Engineer: The binder covers a surface formed mostly by strands, with a few adjoining loops, on a DUF6314 domain-containing protein from Rhodospirillales.

The target sequence is MKELSKASAFPVYNLLSYLQGNWALTRKVSDLRLNIPGFLRGTIEITRQPEKGGRHVLAYREEGELQFGEYKEKVFRHYQFYFPVAHSALVLFSDGKIFHKLDLRTGFFKVEHLCKEDLYRGSFCVESSNAWLSEWKVSGPSKKLILENHCQRLK

The starting binder is NEALDNVEIDLSKITLEEMIELFEEVIEEEVGGKLSEEESKRKLREGRQLARQIHNLRPAIGKISLRRVFKALLK

Modelled complex:
Amino acid sequence: MKELSKASAFPVYNLLSYLQGNWALTRKVSDLRLNIPGFLRGTIEITRQPEKGGRHVLAYREEGELQFGEYKEKVFRHYQFYFPVAHSALVLFSDGKIFHKLDLRTGFFKVEHLCKEDLYRGSFCVESSNAWLSEWKVSGPSKKLILENHCQRLK
Amino acid sequence: NEALDNVEIDLSKITLEEMIELFEEVIEEEVGGKLSEEESKRKLREGRQLARQIHNLRPAIGKISLRRVFKALLK
């Protein structure tokens, strides 16, 4: 797997316009405690929603099939992207709590999020006008995971 | 009930204990009284192991139809 690199990043100044649309998603899941690989193949739909507080909102809707061990199951993930300013987003969970910020003006962005005892360290890299990557390293008392996502724009 | 099998559960909003309780409900519904005591103990251990695995994969999984997964284990 190719590691994220700031040197190959593609700047994004209009983040809302870049994200909006449909994406093919692949996710590689590495469970470093149990050495059980997981693979997800699916789609992401990012659509405009009614404005909130006079600001733009996008809905992120992911669905796909995750294979881990002998199991292959449908999985789903939802976020909202709230744009308090034109060039960056606040990424929210379905219940409205803050997950992280996102700003891709340099084409690269790192974030951290503490969820109870688990630390999520994320990296985002824009490869082109039509592709972006993200990596999450999740560590806590009982888990150590690496998630590698590739998103390719669909027409 | 196939409608319940399609209910998507947000893994960020369910504890491991609650997942295990759900599995126990599913085993009673699907095979209650049909398994020997030894078979029931084995399935319960397997279901608890699966529940732990799914719970640890919460960062990779947002929502999943847990009842469908648990029923697949009992086939």
């Amino acid at each position: 797997m190719k590691e994220l690199s700031k040197a190959s990043a593609f700047p994004v100044y209009n983040l809302l316009s870049y994200l909006q649309g449909n994406w093919a998603l692949t996710r590689k899941v590495s469970d470093l405690r149990l050495n059980i690989p997981g693979f997800l193949r699916g789609t992401i739909e990012i659509t405009r929603q009614p404005e909130k507080g006079g600001r733009h909102v996008l809905a992120y809707r992911e669905e796909g099939e995750l294979q881990f061990g002998e199991y292959k199951e449908k999985v789903f993930r939802h976020y909202q992207f709230y744009f308090p300013v034109a060039h960056s987003a606040l990424v929210l969970f379905s219940d409205g709590k803050i997950f992280h910020k996102l700003d891709l003006r340099t084409g690269f962005f790192k974030v951290e999020h503490l969820c109870k005892e688990d630390l999520y360290r994320g990296s985002f890299c824009v490869e082109s006008s039509n592709a972006w990557l993200s990596e999450w390293k999740v560590s806590g008392p009982s888990k150590k995971l690496i998630l590698e996502n590739h998103c390719q724009r669909l027409k | 009930n196939e409608a319940l099998d399609n209910v998507e559960i947000d893994l960020s909003k369910i504890t491991l204990e609650e997942m295990i309780e759900l599995f126990e409900e599913v085993i009673e519904e699907e095979v209650g009284g049909k398994l020997s005591e030894e078979e029931s103990k084995r399935k319960l251990r397997e279901g608890r192991q699966l529940a732990r695995q799914i719970h640890n994969l919460r960062p990779a999984i947002g929502k999943i139809s847990l009842r469908r997964v648990f029923k697949a284990l009992l086939k």

Analyst: All the structures and effects on binding discussed here are computed predictions, not laboratory measurements. Each candidate is compared with the parent sequence, the best binder up to that point.

Engineer: What does P59→I do? This helix 3 proline packs against target Y120, V138 and L145, and its backbone hydrogen-bonds to target R77.

Analyst: It is expected to reduce affinity, and no reliable bound arrangement emerges. Isoleucine is also hydrophobic, so proline's compact ring or backbone constraint probably matters.

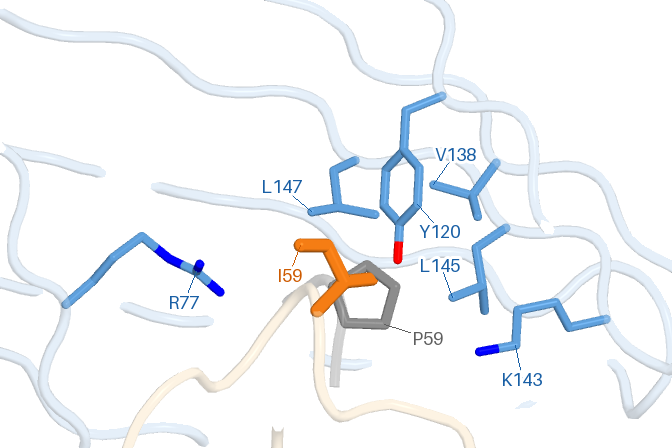
P59→I near target R77, Y120, V138 and L145, with the old side chain gray, the new one orange and target residues blue. Here and below, any dashes link polar atoms that lie close in one sampled model; the text counts only contacts that most of the models share.

Engineer: And P59→Y, in that same patch?

Analyst: Predicted affinity falls sharply, again with the placement uncertain. A large aromatic may be even harder to fit where proline sits.

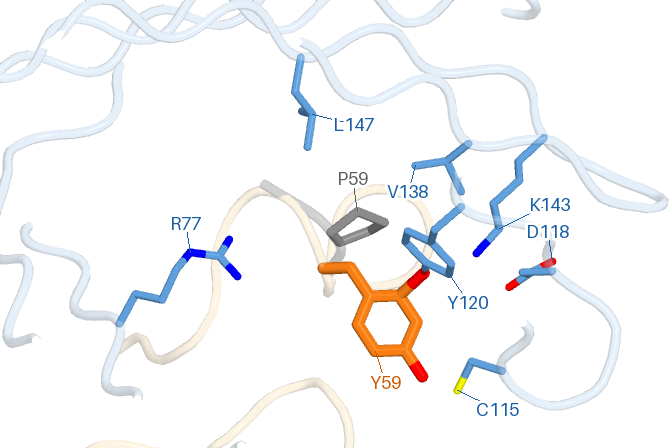
P59→Y near target R77, Y120 and V138.

Engineer: In helix 4, binder V69 rests against target E73. How does V69→H fare?

Analyst: The swap should reduce affinity. Histidine hydrogen-bonds to E73 and touches target Y71, as binder I54 now does, but binder I64 loses target V75. That lost packing may outweigh the gains.

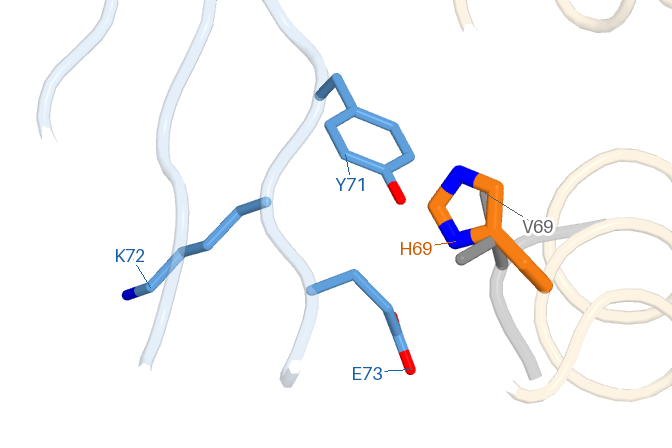
V69→H beside target Y71 and E73.

Engineer: Binder R58, in helix 3, makes a backbone hydrogen bond to target R77 and lies near the like charge of target K143. What about R58→Y?

Analyst: Lower affinity is expected. The binder cannot be placed with confidence, so contacts offer no explanation.

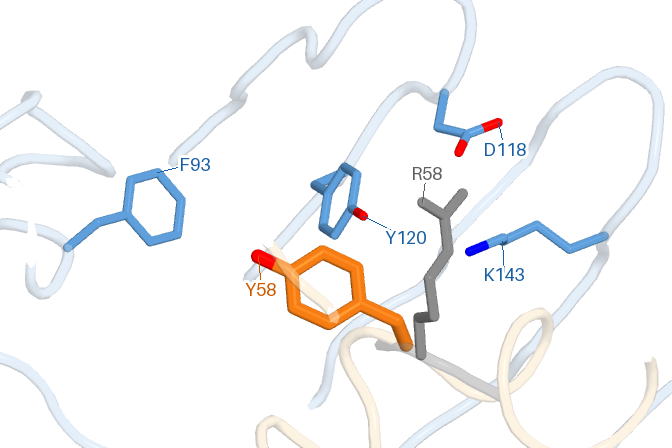
R58→Y near target F93, D118, Y120 and K143.

Engineer: Binder loop residue K63 pairs backbones with target F76, packs on it, and both touches and hydrogen-bonds to target H78. What happens with K63→L?

Analyst: Predicted affinity barely moves. Leucine keeps the F76 interactions, while those with H78 go, as does binder I64's contact with target E73. Lysine's side chain seems dispensable.

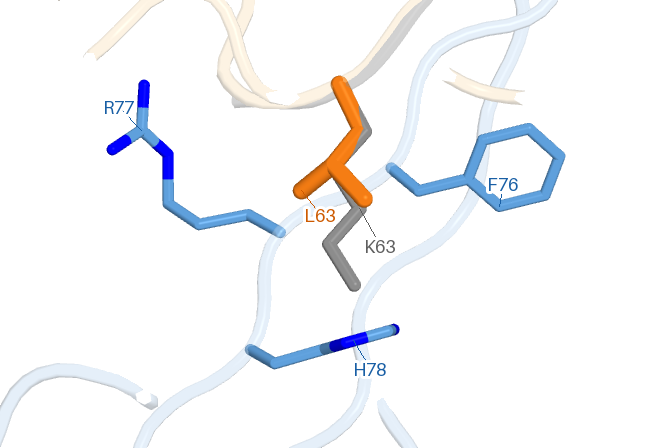
K63→L beside target F76 and H78.

Engineer: What about I61→L, where helix 3 meets target L66 and V75?

Analyst: A large reduction in affinity is predicted, with no dependable binding geometry. The two side chains are isomers, which suggests that this hydrophobic spot is sensitive to branching.

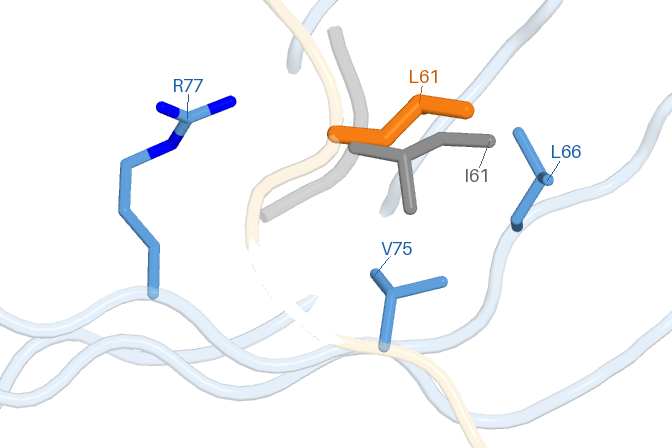
I61→L near target L66, V75 and R77.

Engineer: Binder I64, in the loop, lies against target E73 and V75. And I64→V?

Analyst: That is expected to reduce affinity. Valine keeps V75 but loses E73, probably because it is a carbon shorter.

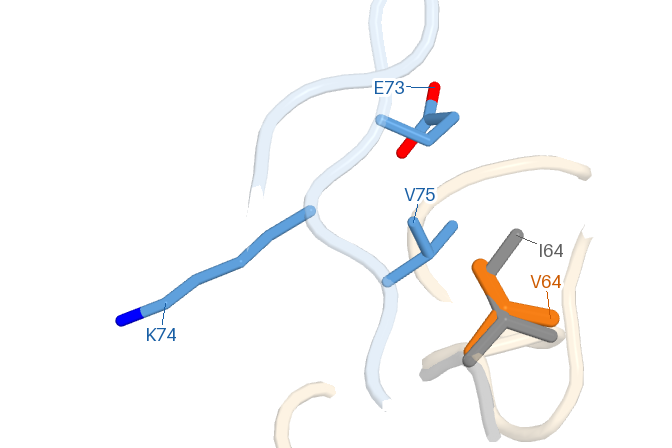
I64→V beside target E73 and V75.

Engineer: Binder E8 sits in an early loop, against target F76. What does E8→F bring?

Analyst: It is expected to enhance affinity greatly and becomes the parent sequence. Phenylalanine packs on target K74 as well as F76, and an aromatic ring plausibly suits lysine's carbon chain and another ring better than a carboxylate does. Elsewhere, binder N56 engages target S142 and K143, and binder V69 reaches target Y71, although binder K63 loses its hydrogen bond to target H78.

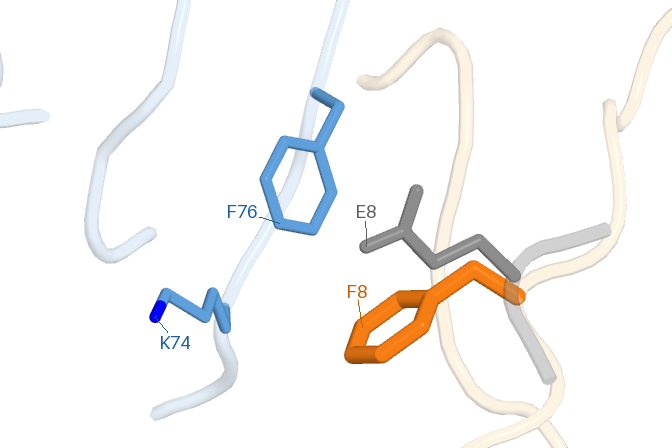
E8→F beside target K74 and F76.

Engineer: In helix 3, A60 touches target V29, and its backbone hydrogen-bonds to target R27. How about A60→V?

Analyst: Modelled affinity drops steeply. Valine keeps V29 and adds target L147, but the backbone bond switches to target R77, and binder N56 loses its hydrogen bond to target S142 and its packing on K143. The extra bulk probably shifts this stretch.

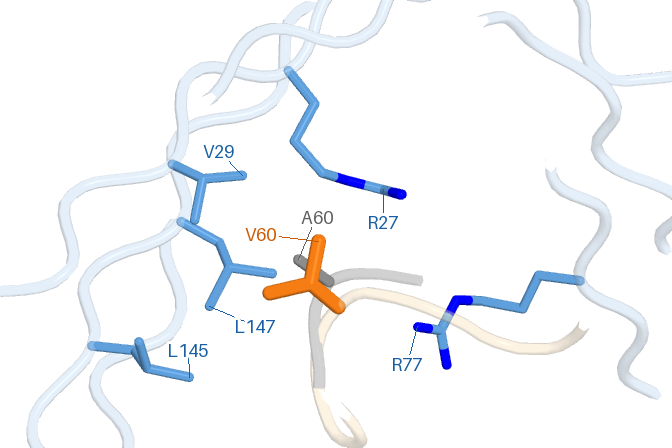
A60→V among target R27, V29, R77 and L147.

Engineer: Binder K63 now has only its backbone pairing and packing with target F76. What does K63→E do?

Analyst: This one should enhance affinity, and it is carried forward. Glutamate keeps both interactions and hydrogen-bonds to target H78, though binder Q53 eases off target F68. Since leucine was neutral on the earlier parent, the benefit probably comes from the acidic group, beyond simply removing lysine.

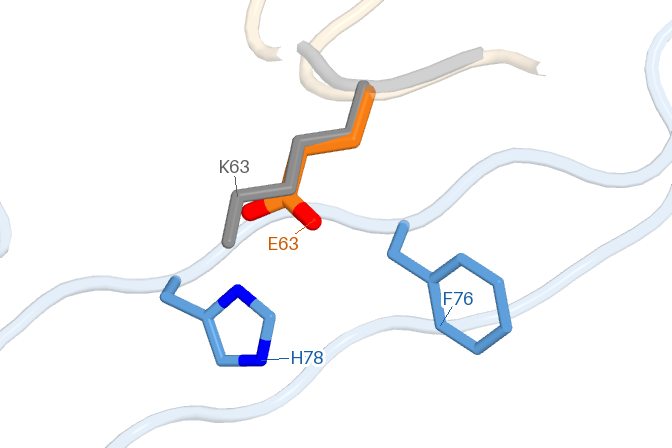
K63→E beside target F76 and H78.

Engineer: R68, in helix 4, only grazes target E73. What is the effect of R68→T?

Analyst: The prediction is much weaker binding, even though threonine packs on E73. Losing a positive charge near that glutamate could be responsible, but the contacts alone do not account for so large a change.

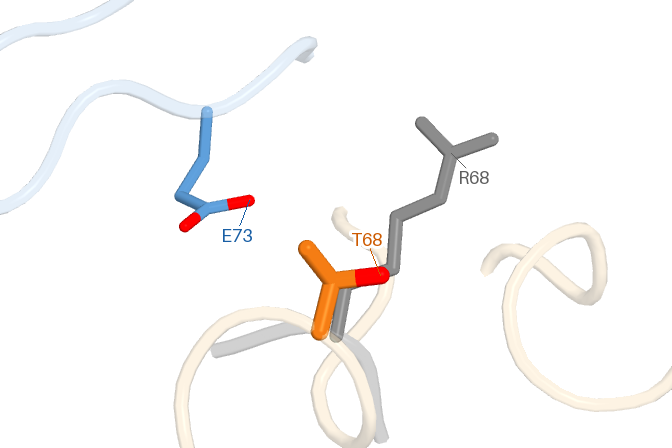
R68→T beside target E73.

Engineer: Binder R58 still has its backbone bond to target R77, with target K143 nearby. What about R58→E?

Analyst: Enhanced affinity is expected, so this candidate becomes the parent sequence. Glutamate retains the backbone bond and forms a salt bridge with R77, while binder N56 packs on target S142. Reversing the charge likely turns repulsion into attraction.

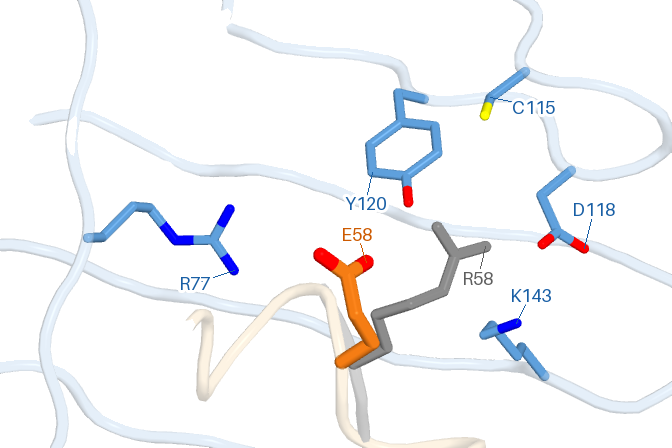
R58→E near target R77, Y120 and K143.

Engineer: Then what does E58→M do to that backbone bond and salt bridge?

Analyst: It is expected to reduce affinity. The backbone bond survives, but the salt bridge is gone. Together with the tyrosine result, this suggests that the site rewards a negative charge more than a neutral side chain.

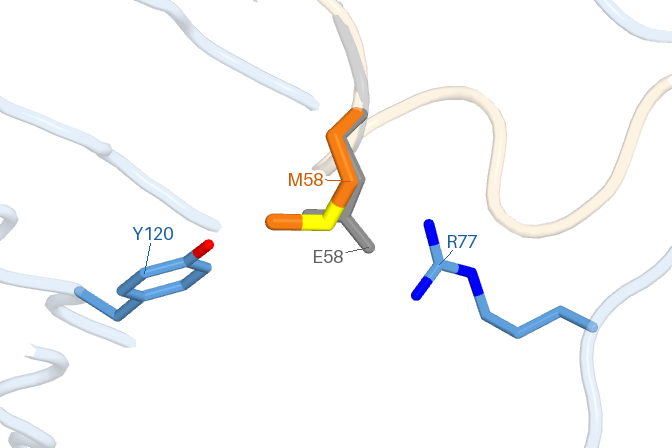
E58→M near target R77 and Y120.

Engineer: Q53, in helix 3, lightly brushes target L34, I36 and F68. And Q53→V?

Analyst: Affinity should be essentially unchanged, so the parent sequence stays. Valine only skims L34 and I36, probably too lightly for its hydrophobicity to count.

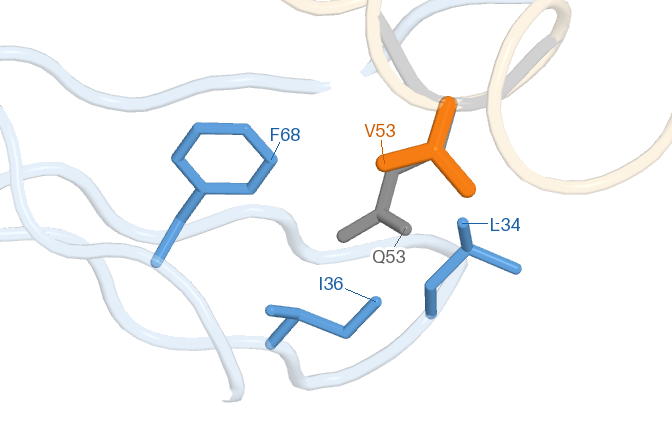
Q53→V near target L34, I36 and F68.

Engineer: L73, in the binder's helix 4, hardly reaches target Y71. What comes of L73→Y?

Analyst: No real change in affinity is predicted, and leucine is kept. The new ring does pack on Y71, but that contact apparently adds little.

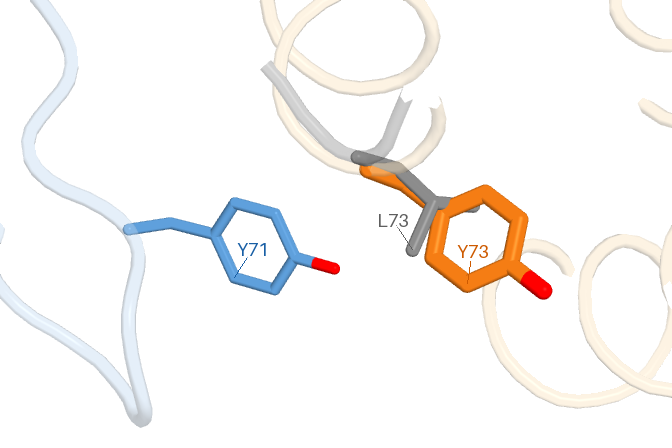
L73→Y beside target Y71.

Engineer: Binder loop residue G62 makes only faint contact with target F76 and R77. How does G62→D fare?

Analyst: It is expected to reduce affinity substantially. Aspartate packs on R77 and forms a salt bridge with it, and the position hydrogen-bonds to the backbones of F76 and target H78. However, binder K13 loses a salt bridge to target D95, and binder N56 loses its hydrogen bonds to target S142. Glycine's small size or flexibility may let the rest of the binder seat properly.

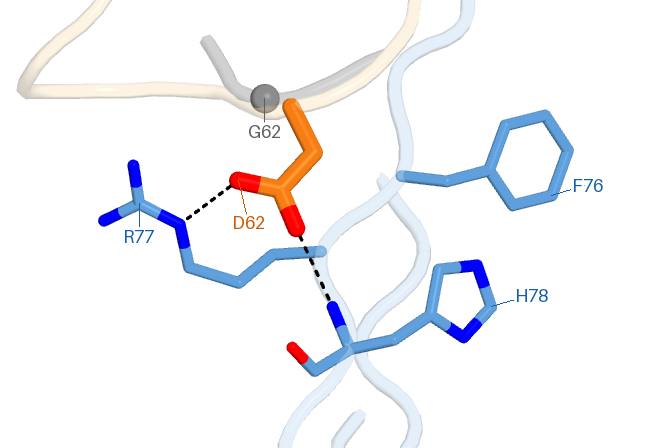
G62→D beside target F76, R77 and H78.

Engineer: What about I64→R, where the isoleucine packs on target E73 and V75?

Analyst: Predicted affinity falls a long way, and no trustworthy complex emerges. Despite the nearby glutamate, a long charged side chain probably cannot replace isoleucine's packing, which even valine fails to match.

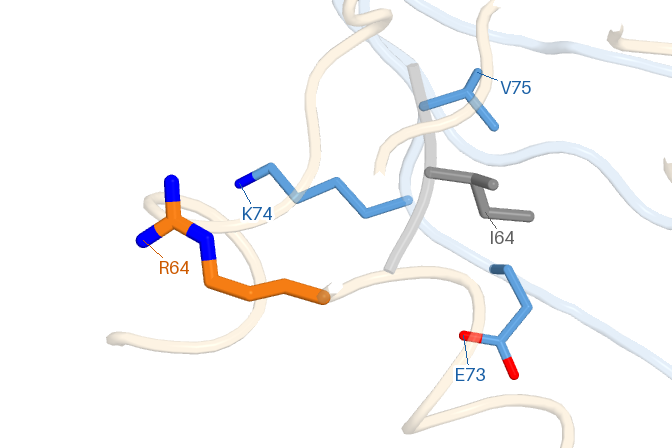
I64→R laid onto the parent sequence's pose, near target E73, K74 and V75.

Engineer: Which design comes out best overall?

Analyst: The one carrying E8→F/R58→E/K63→E. It is expected to bind far more strongly than the starting binder, and its interface is predicted with confidence.

Its sequence is NEALDNVFIDLSKITLEEMIELFEEVIEEEVGGKLSEEESKRKLREGRQLARQIHNLEPAIGEISLRRVFKALLK

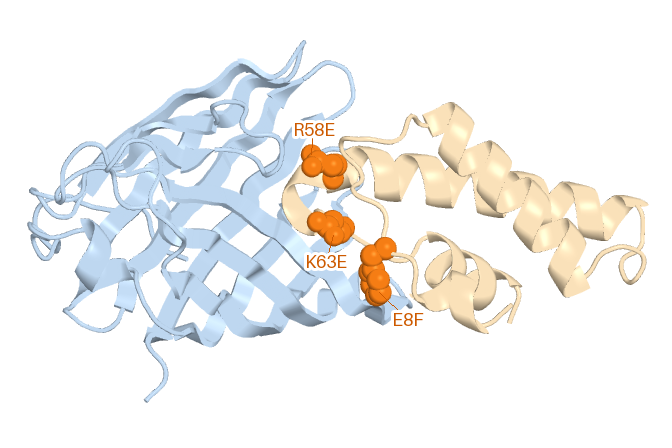
The final complex, with the target pale blue, the binder pale orange and side chains that differ from the start as orange spheres.

Engineer: So what does this target want from a binder?

Analyst: The predictions favor a closely fitted stretch from binder position 58 to 64. They point to proline at 59 against target Y120, V138 and L145, a small alanine at 60 by target V29, isoleucine at 61 on target L66 and V75, glycine at 62, and isoleucine at 64 on target E73 and V75. Backbone hydrogen bonds to target R27, F76 and R77 support this stretch.

They also favor glutamates at binder 58 and 63, facing target R77 and H78, and an aromatic at binder 8 over target K74 and F76. Near target E73, arginine is preferred to threonine at binder 68, where it forms a salt bridge in the final model, and valine to histidine at 69. Binder 53 and 73 tolerate the swaps tried.

The changes to avoid are added bulk or altered branching from binder 59 to 62, a shorter or charged side chain at 64, and a positive charge at 58. A new local contact is also a poor trade in these predictions when it costs others, such as those between binder N56 and target S142.